# Mutations in a nanobody against a Dreissena polymorpha lectin domain

The target was the jacalin-type lectin domain-containing protein from Dreissena polymorpha.

Target sequence: MISGAGTLYGNNPIHHGLVHFNTTGQNKSMIITGVKLSCGEHLMAIQMQYNNTWGEKYGLCAPDCVYPVTHVDTNEFDSTEWFNRADVSVIDGFPWALTLHTNKRHLPTCGVHSNEPNSARGASLVGIAGYSGCWLDRLQFIWS

Starting nanobody, numbered sequentially along the chain: EVQLVESGGGLVQAGGSLRLSCVASGITIDDRPLAWYRQPPGNERDWVATIYKDLLLYADSVKGRFTVSRDNAKNTLYLQMNSLEPEDTATYYCWDRRSGIWGQGTLVTVSS

Computed backbone of the complex, before any changes:
């Protein structure tokens, strides 16, 4: 179980077109109340909801990002539910698949996992950080 | 210049089989994810299958019926489609995510 910044998933080189993000600074006293995942062959975008207000979407960040998205999964919850685990598969050097777990359930997988996904665990998710472009090149979970 | 050329589409009765080919030039197919997508008439492109090294990934709708493979000597990606159903009717595309290049597509029509 980890407190603070967990594993930074992804290992391809960072290039100038990628945007760094970290949701914890601007949301320090807030709780996560939802998540929205854009999904296709792999994880395309993630958006966090803090105190019932949607934040910025990371991934699919430019008008020329015309990659197929098959669905968007939106999940919202109250203060009795929080994220405590994330399963990530890194394929082709970036976070390809993600399954988020709360204390009550697991959410639908976005992307398709490899045989041995990596699991990050903490008491409660407080934020995410990473690098994004047309998809997520790096992703890191930040735990309480 | 990356080019991908699909072939092998056609008309087939339900329950039948087809094998699609995608010949690549300008890349080597064994070191990157390559995918098949399909676009049913009047619909968006849907992901079908991806091959990357020894990893084979399939959409739930085709698992057990479709098999993706490659022949490195011919620089060719294949999609073997068995137990075809009318809902498999679509234009099938191969795609190289790293270059963003799509093939021009091959039409598969599955009649009832």
């Amino acid at each position: 179980m980890i407190s603070g910044a967990g594993t930074l998933y992804g290992n391809n080189p960072i290039h100038h077109g990628l945007v760094h993000f970290n949701t914890t600074g601007q949301n320090k006293s807030m709780i996560i109340t939802g998540v929205k995942l854009s999904c296709g062959e792999h994880l395309m975008a993630i958006q966090m909801q803090y105190n019932n207000t949607w934040g910025e979407k990371y991934g699919l960040c430019a008008p020329d990002c015309v990659y197929p998205v098959t669905h968007v999964d939106t999940n919202e919850f109250d203060s009795t539910e929080w994220f405590n685990r994330a399963d990530v598969s890194v394929i082709d050097g970036f976070p390809w698949a993600l399954t988020l777990h709360t204390n009550k359930r697991h959410l639908p997988t976005c992307g398709v996992h490899s045989n041995e996904p990596n699991s990050a665990r903490g008491a409660s998710l407080v934020g995410i950080a990473g690098y994004s472009g047309c998809w997520l090149d790096r992703l890191q979970f930040i735990w309480s | 210049e990356v080019q991908l050329v699909e072939s092998g589409g056609g008309l087939v009765q339900a329950g039948g089989s087809l094998r699609l080919s995608c010949v690549a030039s300008g890349i080597t197919i064994d070191d990157r994810p390559l995918a098949w997508y399909r676009q049913p008439p009047g619909n968006e492109r849907d992901w079908v299958a991806t091959i990357y090294k020894d990893l084979l990934l399939y959409a739930d709708s085709v698992k057990g019926r479709f098999t993706v493979s490659r022949d490195n000597a011919k620089n060719t990606l294949y999609l073997q489609m068995n137990s075809l159903e009318p809902e498999d009717t679509a234009t099938y595309y191969c795609w190289d995510r790293r270059s963003g290049i799509w093939g021009q597509g091959t039409l598969v029509t599955v009649s009832s």

All structures and effects on binding described here were predicted by computation, and none was measured.

## R to K at position 32

The first design replaced R32 in the nanobody's CDR1, a residue with no persistent target contact. Binding was predicted to be essentially unchanged, so the starting design remained the running best. Lysine kept the positive charge and likewise stayed clear of the target.

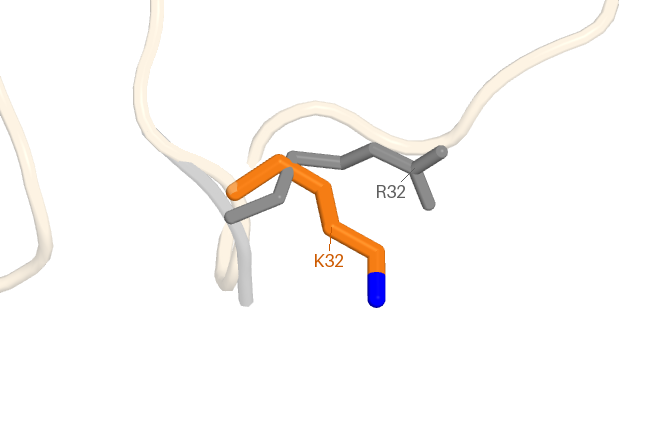
R to K at position 32, with the old side chain gray and the new one orange; target residues, blue in close-ups, are too distant to appear here. Here and below, any dashes link polar atoms that lie close in one sampled model; the text follows the consensus of the predictions, so the two can differ.

## R to H at position 98

In CDR3, R98 formed a salt bridge with the target's D92. Histidine in its place was predicted to strengthen binding greatly, and this design became the running best. H98 both hydrogen-bonded to D92 and packed against it. A compact ring may have suited this loop better than a long, flexible arginine, which loses more freedom when held in place.

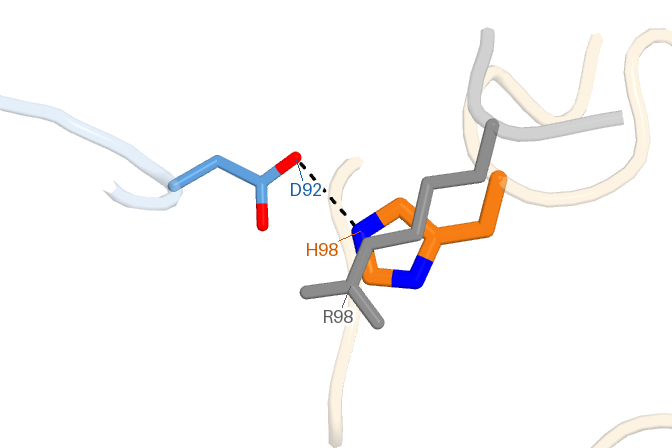
R to H at position 98, beside target D92.

## R to S at position 97

The neighboring R97 made a salt bridge to target E41, hydrogen-bonded to H42, and lay against H42, F94 and W96. The calculation strongly disfavored serine, and no reliable binding geometry emerged. Serine was probably too short to replace a side chain that served both an acidic group and an aromatic surface.

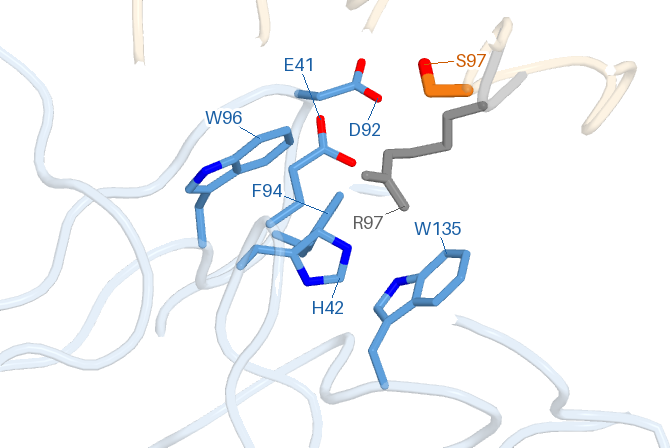
R to S at position 97, overlaid on the earlier pose with target E41, H42, D92, F94, W96 and W135.

## Y to W at position 52

Y52 in CDR2 rested against the target's I91 and D92. Enlarging it to tryptophan was predicted to destabilize the complex severely. The nanobody could not be placed with confidence, so crowding by the larger ring was only a plausible explanation.

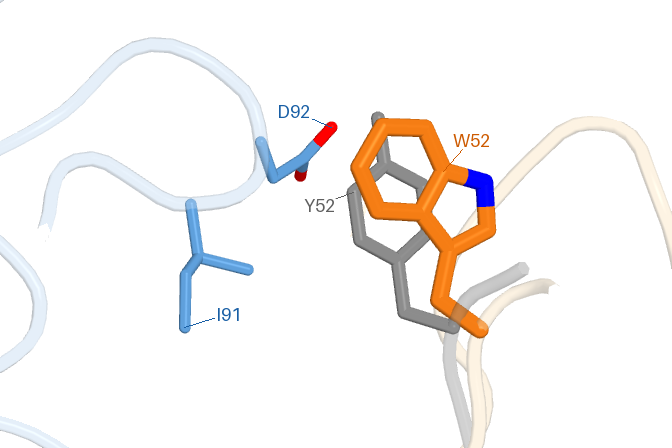
Y to W at position 52, overlaid on the earlier pose with target I91 and D92.

## L to G at position 55 and L to V at position 57

This design shortened two CDR2 leucines: L55, which touched target I91 and S114, and L57, which touched W96 and V112. Together the mutations were computed to be highly unfavorable, leaving no well-defined complex. Lost hydrophobic packing or a backbone loosened by glycine could have been responsible, but neither mutation was tested alone.

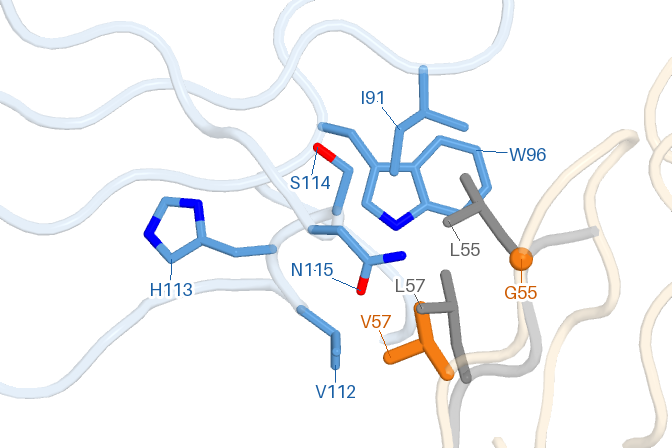
L to G at position 55 and L to V at position 57, overlaid on the earlier pose near target I91, W96, V112 and S114.

## P to S at position 33

P33 in CDR1 sat against the target's D92 and W96. Serine here was predicted to impair binding badly, and the binding mode became uncertain. Its polar hydroxyl may have been a poor substitute for proline's nonpolar ring next to the tryptophan.

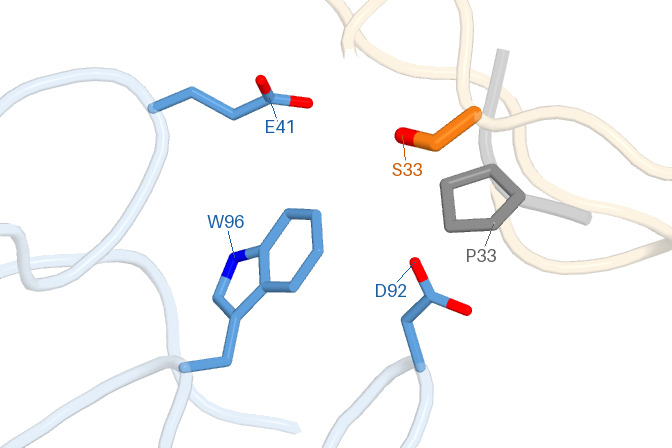
P to S at position 33, with target E41, D92 and W96.

## Y to E at position 52

Glutamate replaced the nanobody's Y52, the ring lying on target I91 and D92. The mutation was predicted to weaken binding sharply, with no dependable pose to inspect. It removed an aromatic surface and would have put a negative charge near D92, both likely penalties.

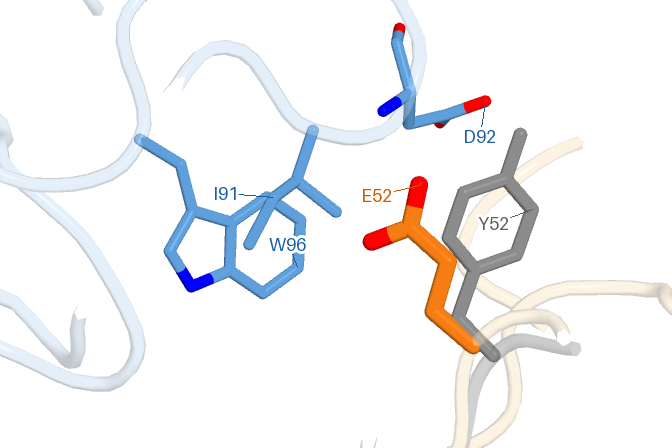
Y to E at position 52, overlaid on the earlier pose with target I91, D92 and W96.

## T to V at position 50

T50 in CDR2 hydrogen-bonded to target E41 and packed against W96. Valine, similar in shape but without the hydroxyl, was disfavored by the calculation. The nanobody adopted a different pose, with V50 against target T80 and W82, suggesting that the hydrogen bond had helped to set the original orientation.

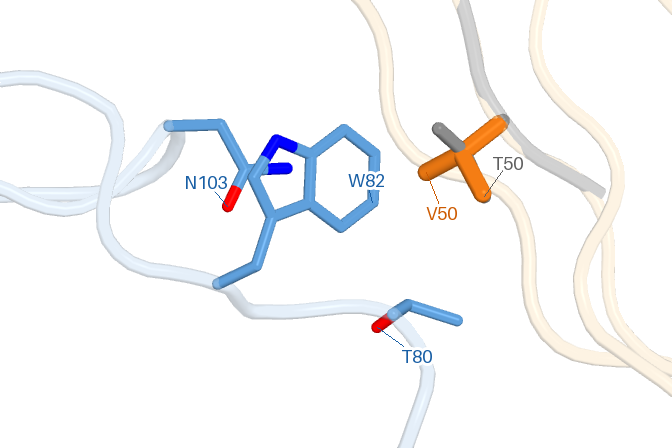
T to V at position 50, with the earlier binder overlaid on the new pose near target T80, W82 and N103.

## Y to H at position 52 and L to F at position 55

Both nanobody residues touched target I91, with Y52 also meeting D92 and L55 meeting S114. The paired mutations were predicted to destabilize the complex greatly and gave no trustworthy arrangement of the chains. Either the smaller ring at 52 or the bulkier group at 55 might have spoiled the fit around I91.

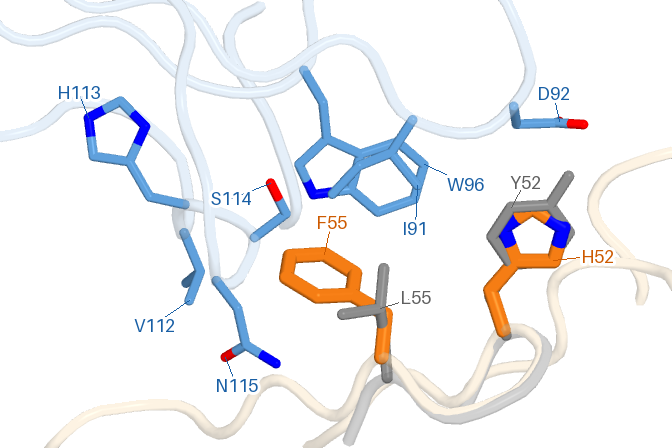
Y to H at position 52 and L to F at position 55, overlaid on the earlier pose near target I91, D92, W96 and S114.

## Y to H at position 52

This design kept L55 and changed only Y52, the partner of target I91 and D92. Histidine alone was computed to be very unfavorable, again without a credible pose, so it was sufficient to produce a large loss. With tryptophan and glutamate also disfavored, the site appeared to need something close to tyrosine's size and shape.

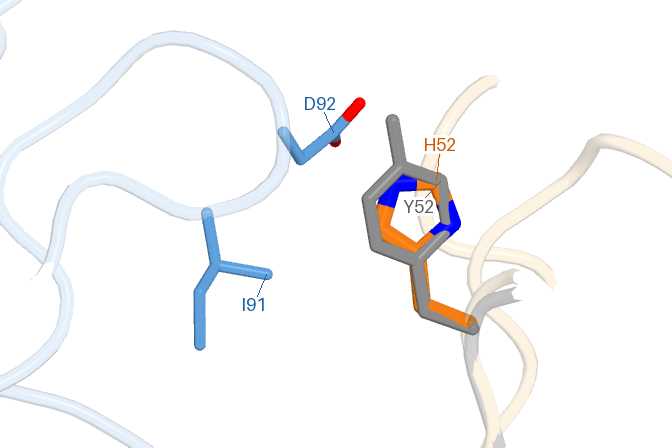
Y to H at position 52, overlaid on the earlier pose with target I91 and D92.

## G to K at position 100

G100 in CDR3 had no lasting contact with the target. Lysine was predicted to improve binding, and it joined H98 in the running best. K100 only grazed target Y67. Elsewhere, the nanobody's Y37 gained packing against target E41, while R97 lost its salt bridge to that residue. These contacts did not clearly explain the gain, although attraction to the target's nearby D64 may have contributed.

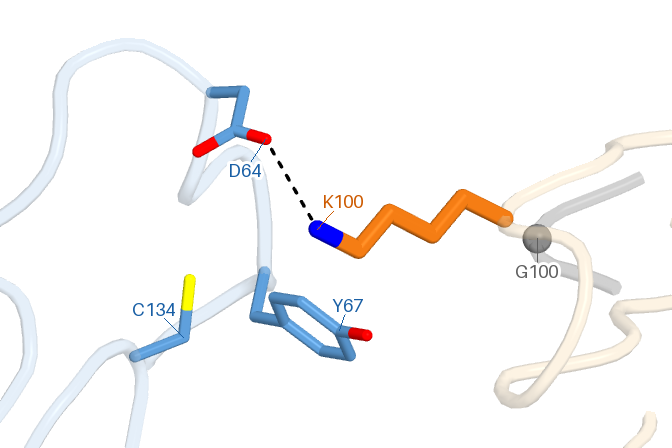
G to K at position 100, with target D64, Y67 and C134.

## K to H at position 100

The new K100, in light contact with target Y67, was next changed to histidine. This was predicted to weaken binding, and lysine stayed. Yet H100 hydrogen-bonded to Y67 and packed against it, and the nanobody's R97 regained its salt bridge to E41. The added contacts thus did not account for the outcome; perhaps lysine's positive charge mattered more.

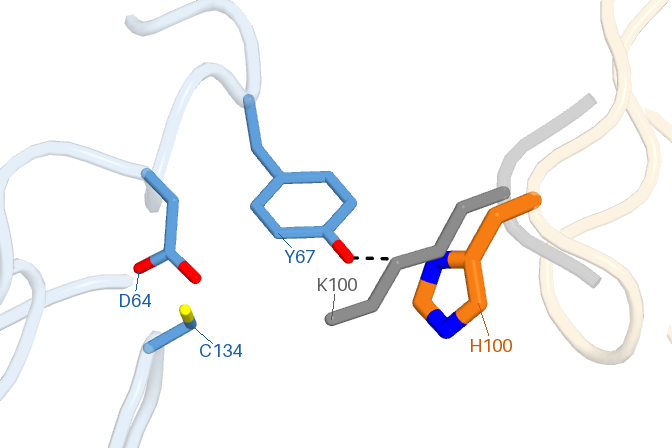
K to H at position 100, with target D64, Y67 and C134.

## T to V at position 50, with K100 present

In the running best, T50 still hydrogen-bonded to target E41 and touched W96. On this background, valine was predicted to impair binding severely. This time V50 stayed at the site, against E41 and W96, but without the hydrogen bond. The nanobody's W47 gained contact with target G40, and R97 lost its packing against target H42. Both valine designs pointed to the hydroxyl, probably because covering a carboxylate with a nonpolar group is costly.

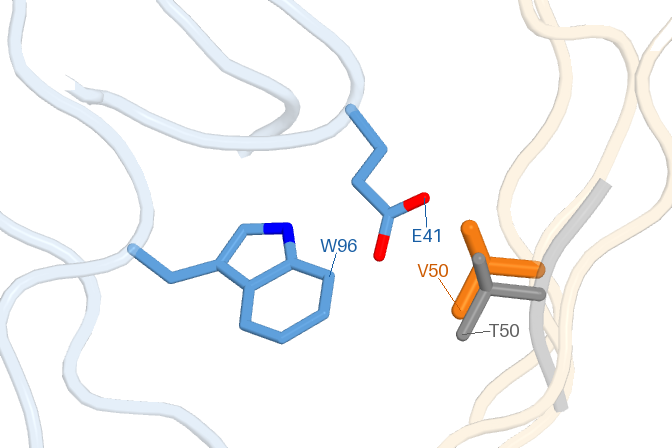
T to V at position 50, with target E41 and W96.

## T to N at position 28

T28 in CDR1 made no consistent contact with the target. Asparagine was computed to be about neutral and was not carried forward. It too stayed off the interface, and a loss of packing between the nanobody's R97 and target H42 had no evident cost.

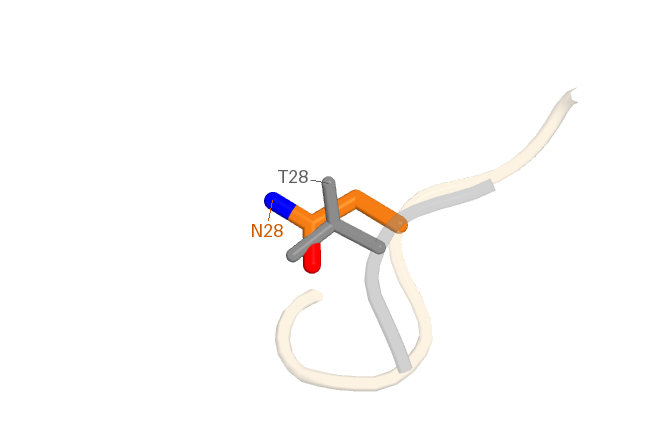
T to N at position 28, with no target residue near enough to show.

## P to A at position 33 and L to V at position 55

The nanobody's P33 lay against target D92 and W96, and its L55 against I91 and S114. The double mutation was predicted to stabilize the complex and became the running best. A33 kept proline's packing partners and added a backbone hydrogen bond to D92, while V55 only brushed I91. In CDR3, R97 recovered its salt bridge to target E41 and packed against W96, and K100 settled onto Y67.

Alanine has the backbone NH that proline lacks, which may explain the new bond. Serine has one too but was disfavored, so a small nonpolar side chain may also have mattered. Neither mutation was tested alone, however, and the credit belonged to the pair.

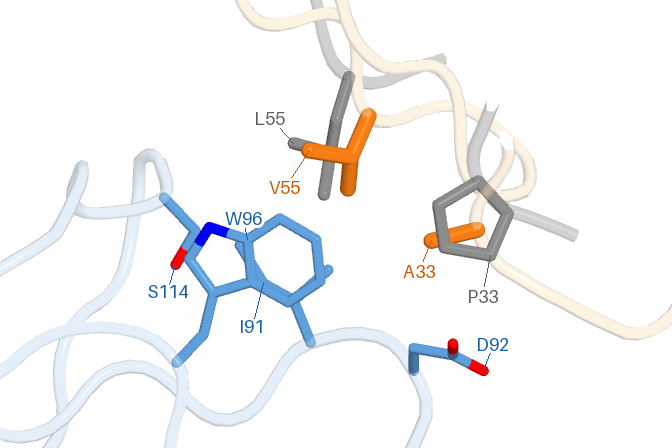
P to A at position 33 and L to V at position 55, with target I91, D92, W96 and S114.

## The mutations carried forward

The best design overall combined P to A at position 33, L to V at position 55, R to H at position 98 and G to K at position 100. Together these were predicted to strengthen binding greatly over the start, with a confidently modelled interface.

Final sequence: EVQLVESGGGLVQAGGSLRLSCVASGITIDDRALAWYRQPPGNERDWVATIYKDVLLYADSVKGRFTVSRDNAKNTLYLQMNSLEPEDTATYYCWDRHSKIWGQGTLVTVSS

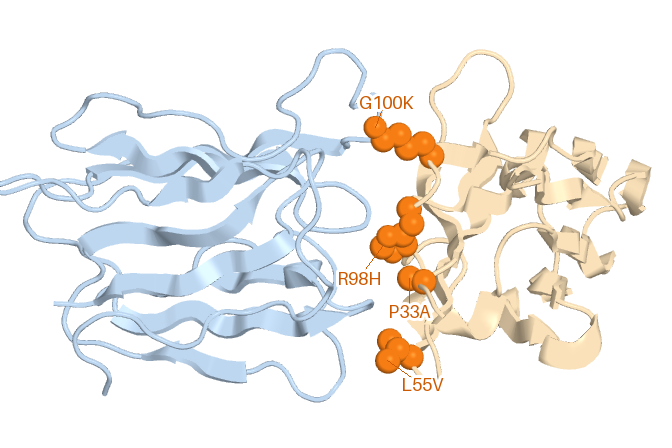
The whole final complex, with the target pale blue, the nanobody pale orange and the mutated side chains as orange spheres.

## What the predictions favored

The calculations favored polar partners for the target's two acidic residues, E41 and D92, surrounded by close packing. E41 took hydrogen bonds from the nanobody's Y37, W47 and T50 and a salt bridge from R97, whose long side chain also lay against target H42, F94, W96 and W135. D92 was best served by histidine at 98, tyrosine at 52 and, alongside V55, alanine at 33.

Around this core, the nanobody's L57 covered target W96 and V112, its W95 met Y67, and its W102 met P68, although none was probed individually. Lysine was preferred at 100, while the mutations at 28 and 32 made little difference.

The predictions argued against cutting R97 back to serine, removing the hydroxyl at 50, replacing Y52, putting serine at 33, or shortening 55 and 57 together to glycine and valine.